Side-chain replacements in a minibinder against an HTH hxlR-type domain-containing protein

The target was an HTH hxlR-type domain-containing protein, with this sequence: MLPSHTNFPDEMPDPNINGCRATREILDRIGDKWSLYIIASLAKGTMRFNELRRGIDGISQRMLTLTLRGLERDGLVSRTMYPTIPPRVDYELTELGQTLLVPVMALVSWADNKQLAIAEAHERFDKRSDIN

The starting minibinder had this sequence: SDEDTLDDFENFVENIESDEQALRNLAFVLEQLKAKPKTERNFQIVKTMIDLIKEKFPDLKDPRLSELIAEYERLKREAQQ

Modelled complex:
């Protein structure tokens, strides 16, 4: 169970409702798959916009722009604009964003390592549903 | 690829936040163009940037924009001679 500012101990002082809301909003963004993919991609270092788009299968340019803007607003990603020829925009994790890599990469690693176990669970569930 | 280049252009212009920044960025791009040998200058890329800036900032009336576009056109004509 995730610790939450909405789950206060019995003797806790008056809760900071804005702090709990802010934490939930951050968790909502981090729980978005595009945010997770972007953070994992940036673990490799600074990336251009088109490198991120190519590296994240199925993301649209609009969705990448929107998600990066949210990560920048949260202070997790920094943006550098180069008016070169051709022009480009580069992204990298901030120091704060780097602290998020450990939990993000743990989730990614878990998903990669447990694909077969989950597929077997799906098969068992689906066979029981057919019988019932 | 041409699709990736357009994505970069659109994202770059979307991140321009003011008329002054648009003018500074265009001026910088023109200086980079001039620094290249005439045979290596890519005028279509700069034209695309000018067009996107004009689309995003249709009310930009600063005479520096006209001066920058005129400089671009001058450079393009010289490269065609």

All structures and effects on binding described here were computed predictions, not measurements.

The first design changed the binder's aspartate 4 to tyrosine, asparagine 11 to phenylalanine, phenylalanine 28 to histidine and valine 29 to phenylalanine, and it was a poorer predicted binder than the start. Asp4 had formed a salt bridge with target Arg54, and Asn11 a hydrogen bond with target Tyr91. Tyrosine lacks the charge and phenylalanine the polar group for those roles, a possible explanation, although the variant could not be placed reliably.

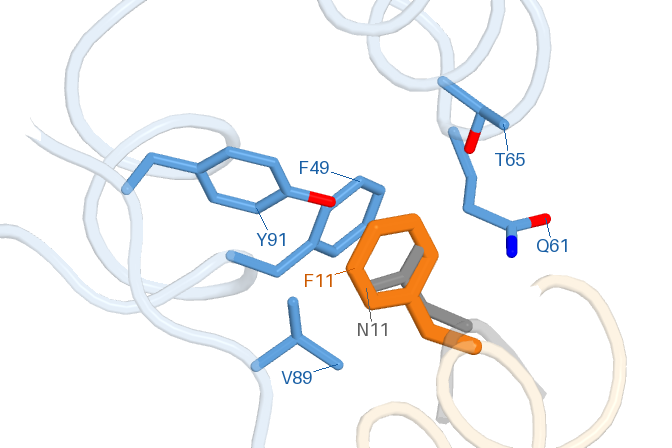
Asparagine 11 to phenylalanine, laid onto the earlier pose, with the old side chain gray, the new one orange and target residues including Phe49 and Tyr91 blue. Throughout, dashed lines are the polar contacts of just the one model drawn; some don't hold up in repeat predictions, and the text doesn't count them.

Changing asparagine 15 to tryptophan, glutamine 21 to valine, asparagine 25 to serine and phenylalanine 28 to isoleucine put the next design far behind the start in the prediction. The original side chains had rested against target Arg79, Met81 and Pro83. No dependable complex emerged to show which replacement mattered.

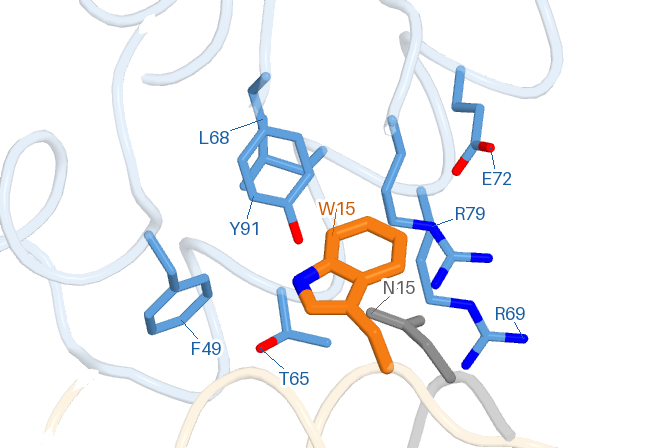
Asparagine 15 to tryptophan, near target Arg69, Arg79 and Tyr91.

With asparagine 11 to histidine, asparagine 15 to threonine and glutamine 21 to histidine, the design was a far poorer predicted binder than the start. These amides had met target Phe49, Tyr91, Arg79 and Met81. Their replacements were also polar, so shape and reach may have mattered, but the binder's position was uncertain.

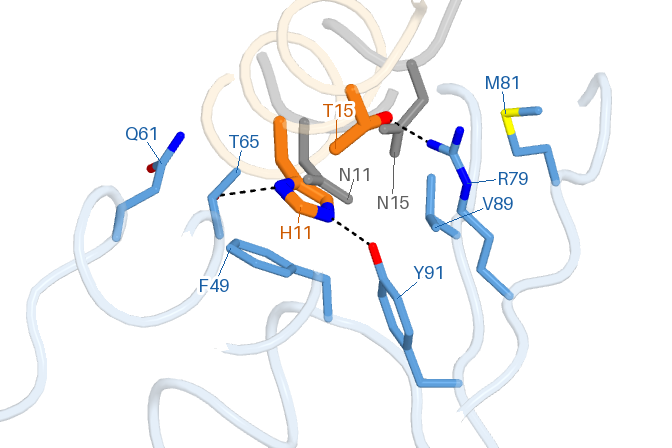
Asparagine 11 to histidine and asparagine 15 to threonine, with target Phe49, Arg79 and Tyr91.

Isoleucine 16 to valine, paired with glutamine 32 to phenylalanine, came out far behind the start in the prediction. The binder's loop residue Ile16 had touched target Met81, and Gln32 in its second helix had touched target Ile85. Those contacts did not explain so large a drop, and the new ones were unresolved.

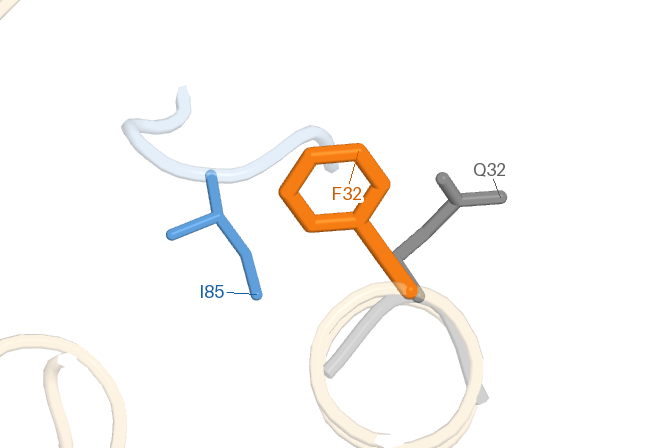
Glutamine 32 to phenylalanine, laid onto the earlier pose beside target Ile85.

A design carrying aspartate 4 to proline and isoleucine 16 to leucine was a far poorer predicted binder than the start. Proline removed the charge that had paired with target Arg54 and, lacking a backbone amide hydrogen, might have altered the beginning of the first helix. Without a trustworthy pose, both ideas remained inferences.

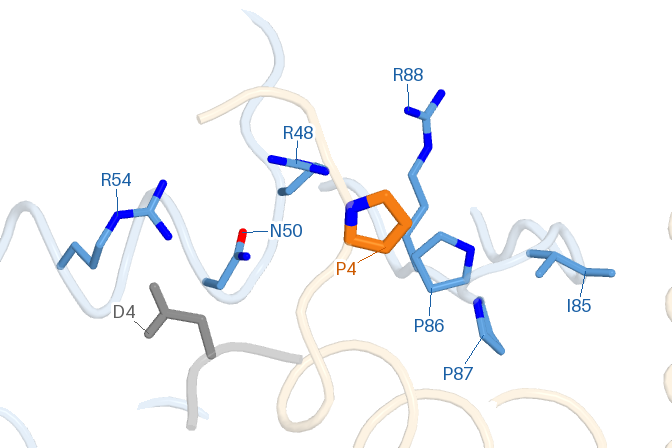
Aspartate 4 to proline, laid onto the earlier pose near target Asn50 and Arg54.

Aspartate 4 to glutamine, phenylalanine 12 to tyrosine and glutamate 17 to tryptophan together fell far behind the start in the prediction. The binder gave up the acids that had bridged to target Arg54 and Arg79 and found no clear placement. A weaker charge match with this arginine-rich surface was a plausible cause.

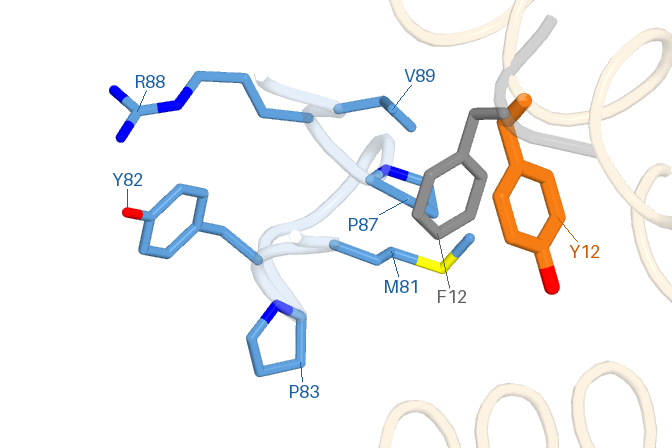
Phenylalanine 12 to tyrosine, among target Met81, Pro83, Pro87 and Val89.

The next design changed aspartate 8 to glutamate, glutamate 10 to serine, phenylalanine 12 to tryptophan and phenylalanine 28 to tyrosine, and it was a better predicted binder than the start. The longer Glu8 reached target Arg48 for a salt bridge while still hydrogen bonding to target Asn50. Tyr28, with its added hydroxyl, bonded to the backbone of target Pro83, and binder Glu3 gained a salt bridge with target Arg53. However, Trp12 kept only Pro87 of the target patch that phenylalanine had covered, and binder Glu17 lost its bridge to target Arg79. The polar gains may have outweighed these losses. All four replacements were carried forward in the new running best.

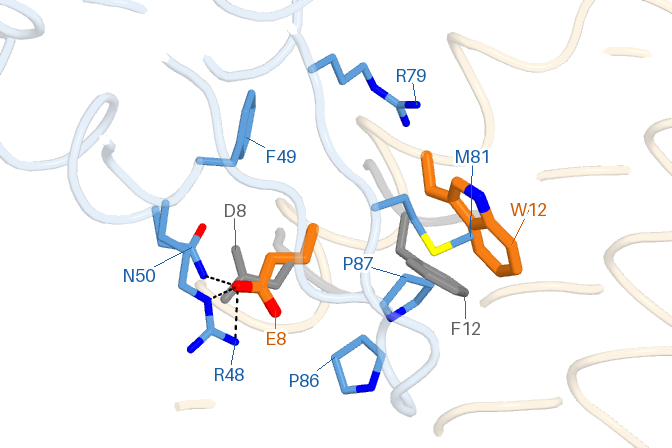
Phenylalanine 12 to tryptophan and aspartate 8 to glutamate, with target Arg48, Asn50 and Pro87.

Glutamate 8 to serine, phenylalanine 9 to leucine, asparagine 15 to isoleucine and isoleucine 45 to leucine made a poorer predicted binder than the running best. Short, neutral Ser8 bonded to the backbone of target Pro87 but no longer reached Arg48 or Asn50, and binder Glu3 lost its salt bridge. New nonpolar contacts, such as Ile15 against target Val89, apparently did not compensate.

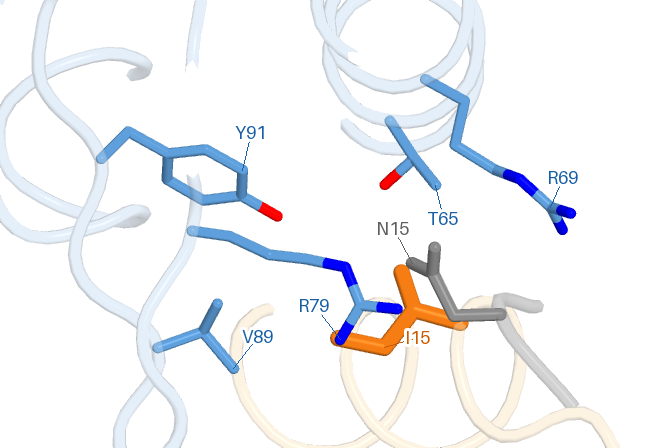
Asparagine 15 to isoleucine, beside target Arg79 and Val89.

Combining phenylalanine 9 to glutamate, glutamate 14 to asparagine, glutamate 17 to arginine and valine 29 to tryptophan left the design far behind the running best in the prediction. Glu14 and Glu17 had paired with target Arg62 and Arg69, while Phe9 had lain against target Pro86 and Pro87. The new arrangement was uncertain, but removing acids near arginines and putting a charge beside nonpolar rings could both have hurt.

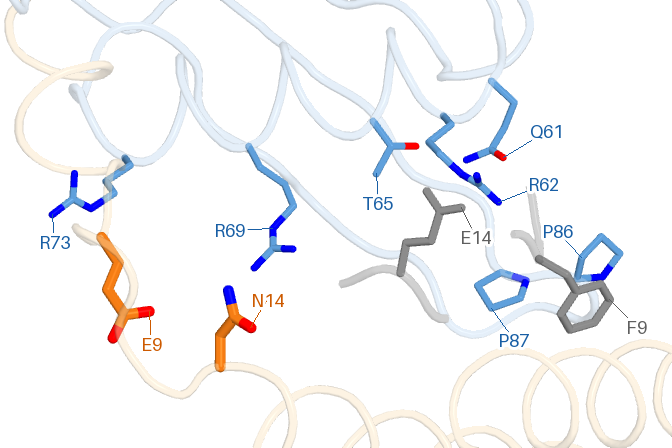
Glutamate 14 to asparagine and phenylalanine 9 to glutamate, laid onto the earlier pose with target Arg62, Arg69, Pro86 and Pro87.

A design with aspartate 4 to threonine, aspartate 7 to asparagine, glutamate 14 to lysine and isoleucine 45 to glutamate was a far poorer predicted binder than the running best. It lost the acidic partners of target Arg54, Arg53 and Arg62, and introduced a charge where isoleucine had met target Ile85. Either might explain the result, though no reliable complex was available to tell.

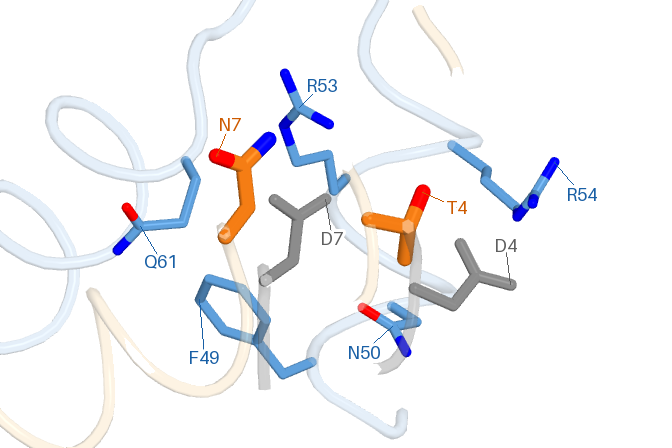
Aspartate 7 to asparagine and aspartate 4 to threonine, laid onto the earlier pose near target Arg53 and Arg54.

Aspartate 7 to glutamate, phenylalanine 9 to isoleucine and tryptophan 12 to phenylalanine together came out ahead of the running best in the prediction. Glu7 preserved the salt bridge with target Arg53, and Ile9 stayed against target Pro87. The restored Phe12 spread across target Met81, Tyr82, Pro83, Pro87, Arg88 and Val89, and binder Asn15 gained a hydrogen bond to target Arg79. The smaller ring probably fitted this largely nonpolar patch better, although its effect was not isolated. This design became the running best.

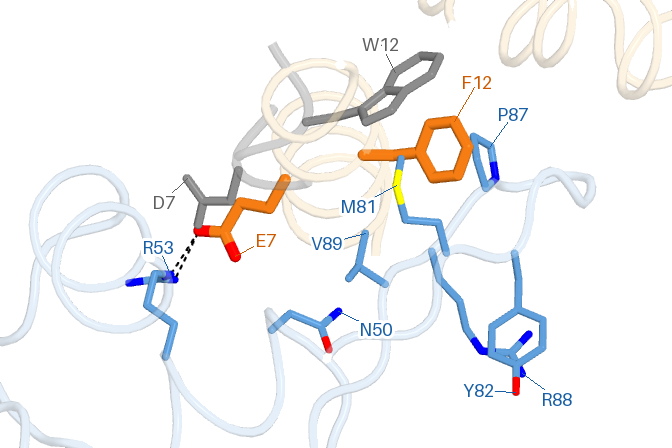
Tryptophan 12 to phenylalanine and aspartate 7 to glutamate, with target Arg53, Met81, Pro87 and Val89.

Changing serine 10 to glutamate and tyrosine 28 to alanine gave a better predicted binder than the running best. Ser10 had only grazed target Gln61, whereas the longer glutamate, the starting residue here, hydrogen bonded to it. Ala28 still touched target Pro83, suggesting that a large ring was unnecessary there. Binder Thr5 and Asn15 also gained contact with target Pro86 and Val89, respectively. Both replacements were carried forward, their separate contributions unknown.

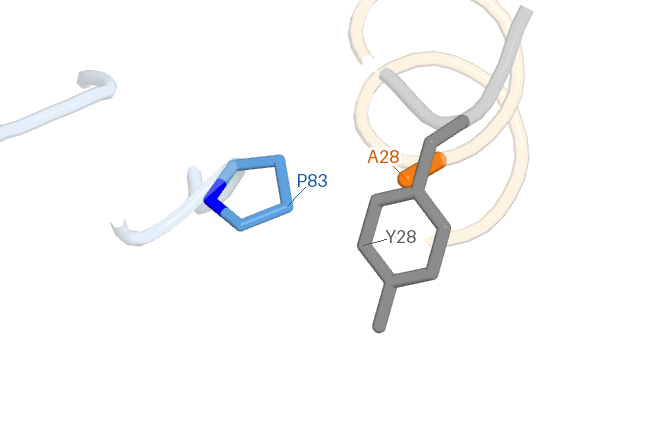
Tyrosine 28 to alanine, beside target Pro83.

With glutamate 7 to histidine, phenylalanine 12 to tryptophan, asparagine 15 to valine and leucine 33 to isoleucine, the design came out behind the running best in the prediction. His7 remained next to target Arg53 without a salt bridge, and Trp12 reached only target Met81 and Pro87. Val15 kept a backbone hydrogen bond to target Arg79 but could not reproduce asparagine's side-chain bonds to Arg79 and Tyr91. Any of these losses could have contributed.

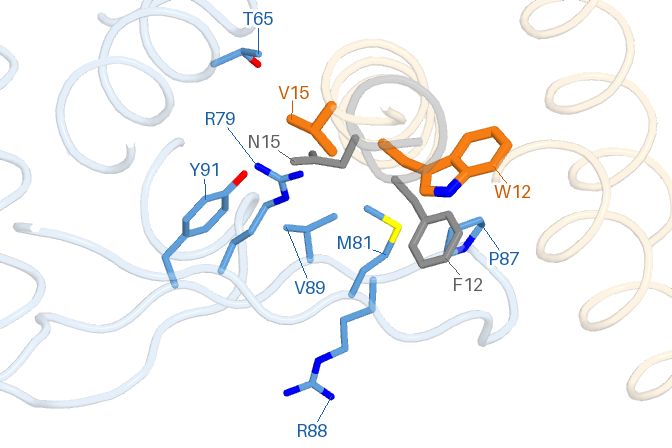
Phenylalanine 12 to tryptophan and asparagine 15 to valine, with target Arg79, Met81, Pro87 and Tyr91.

Glutamate 10 to tyrosine, asparagine 11 to tyrosine, asparagine 15 to aspartate and isoleucine 45 to leucine yielded a far poorer predicted binder than the running best. Glu10 had hydrogen bonded to target Gln61, and both asparagines to target Tyr91. Bulky rings may have disrupted this network, but the modelled placement was too doubtful to confirm it.

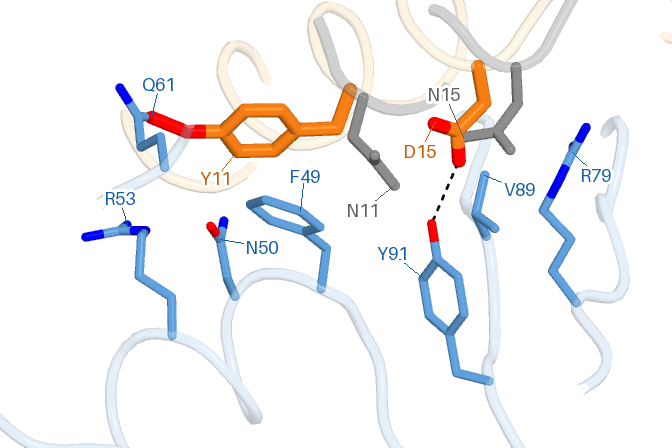
Asparagine 15 to aspartate and asparagine 11 to tyrosine, near target Phe49, Arg79 and Tyr91.

A design pairing isoleucine 16 to valine with lysine 36 to arginine came out about level with the running best in the prediction. Either side chain at position 16 merely brushed target Met81. Arg36 settled against target Ile85 and hydrogen bonded to its backbone, without evident benefit, and neither replacement was kept. The tolerance of Val16 here hinted that Phe32 had caused the earlier drop, although the surrounding sequence differed.

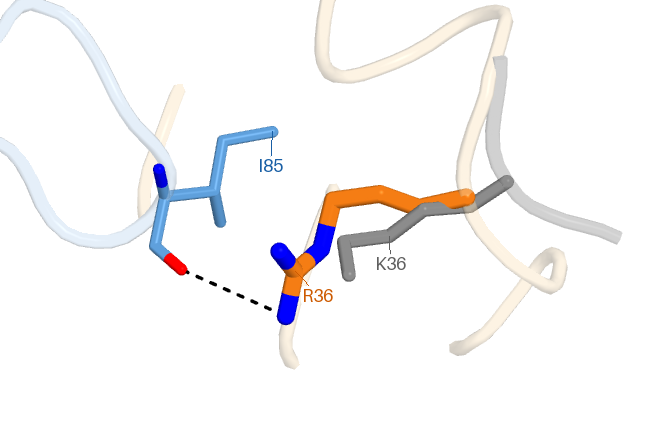
Lysine 36 to arginine, beside target Ile85.

Changing glutamate 8 to aspartate, glutamate 10 to glutamine, glutamine 32 to aspartate and methionine 49 to phenylalanine left predicted binding about the same. Asp8 and Gln10 preserved the hydrogen bonds to target Asn50 and Gln61, which may explain the tolerance. Asp32 bonded to the backbone of target Ile85 and binder Phe49 leaned on target Pro87, while binder Asp4 lost its backbone bond to target Asn50. The running best was retained.

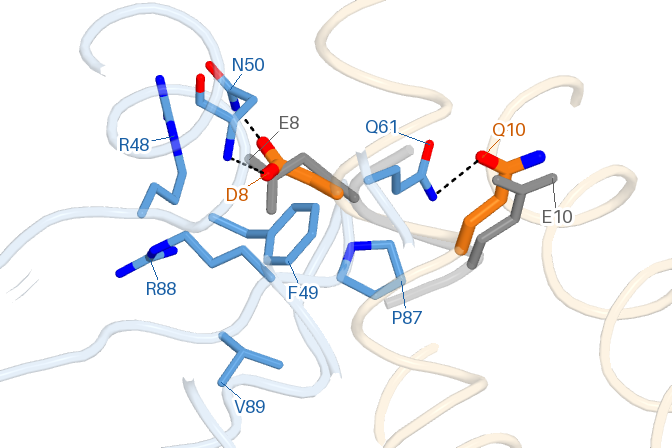
Glutamate 8 to aspartate and glutamate 10 to glutamine, with target Arg48, Asn50 and Gln61.

Phenylalanine 12 to tyrosine, together with asparagine 15 to glutamate, came out behind the running best in the prediction. Tyr12 covered the same patch as phenylalanine. Glu15 formed a salt bridge with target Arg79 and still bonded to Tyr91, but lost the earlier hydrogen bonds to Arg79 and sat close to the target's negative Glu72. That repulsion, or the cost of burying tyrosine's hydroxyl, may have outweighed the new bridge.

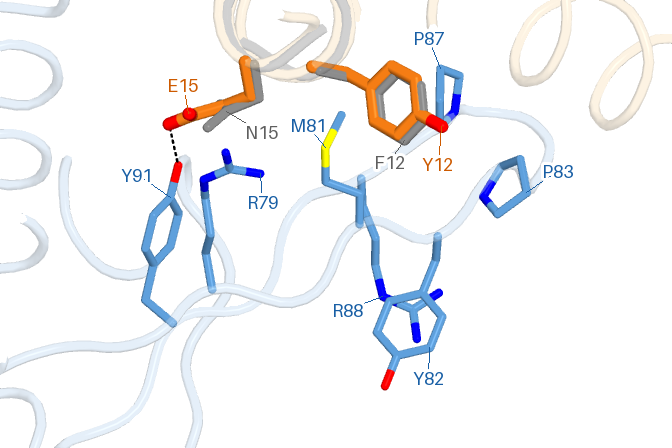
Phenylalanine 12 to tyrosine and asparagine 15 to glutamate, with target Arg79, Met81, Pro87 and Tyr91.

The best design overall was the one that introduced Ala28, a far better predicted binder than the start, with a confidently modelled interface. Its net replacements were aspartate 7 to glutamate, aspartate 8 to glutamate, phenylalanine 9 to isoleucine and phenylalanine 28 to alanine.

Its sequence was: SDEDTLEEIENFVENIESDEQALRNLAAVLEQLKAKPKTERNFQIVKTMIDLIKEKFPDLKDPRLSELIAEYERLKREAQQ

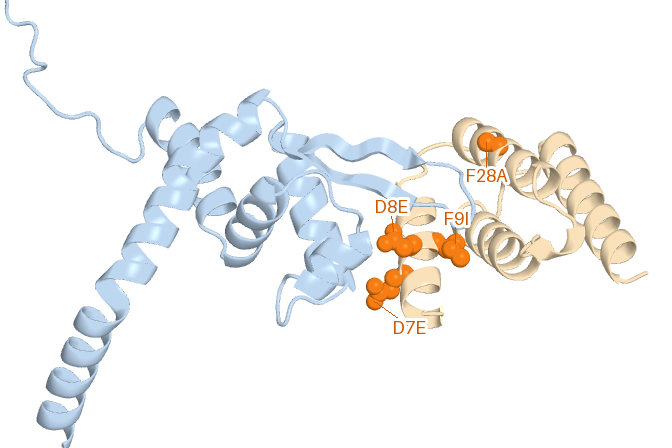
The whole final complex, with the target pale blue, the binder pale orange and side chains that differ from the start as orange spheres.

The predictions favored an interface carried mainly by the binder's first helix and the following loop. Acids at positions 4, 7, 14 and 17 matched target Arg54, Arg53, Arg69 and Arg79. Hydrogen bonding to target Asn50 suited either acid at position 8, and bonding to target Gln61 suited glutamate or glutamine at 10. Phenylalanine was preferred at 12, with asparagines at 11 and 15 bonding to target Tyr91. Nonpolar side chains at 9, 29, 33 and 45 covered the target loop from Pro83 to Pro87, and alanine sufficed at 28.

The predictions disfavored designs that removed the arginine-facing acids, replaced either of those asparagines, put a charge at 9 or 45, or placed large rings at 29 or 32. Because replacements always came in groups, each of these preferences was an inference from combinations.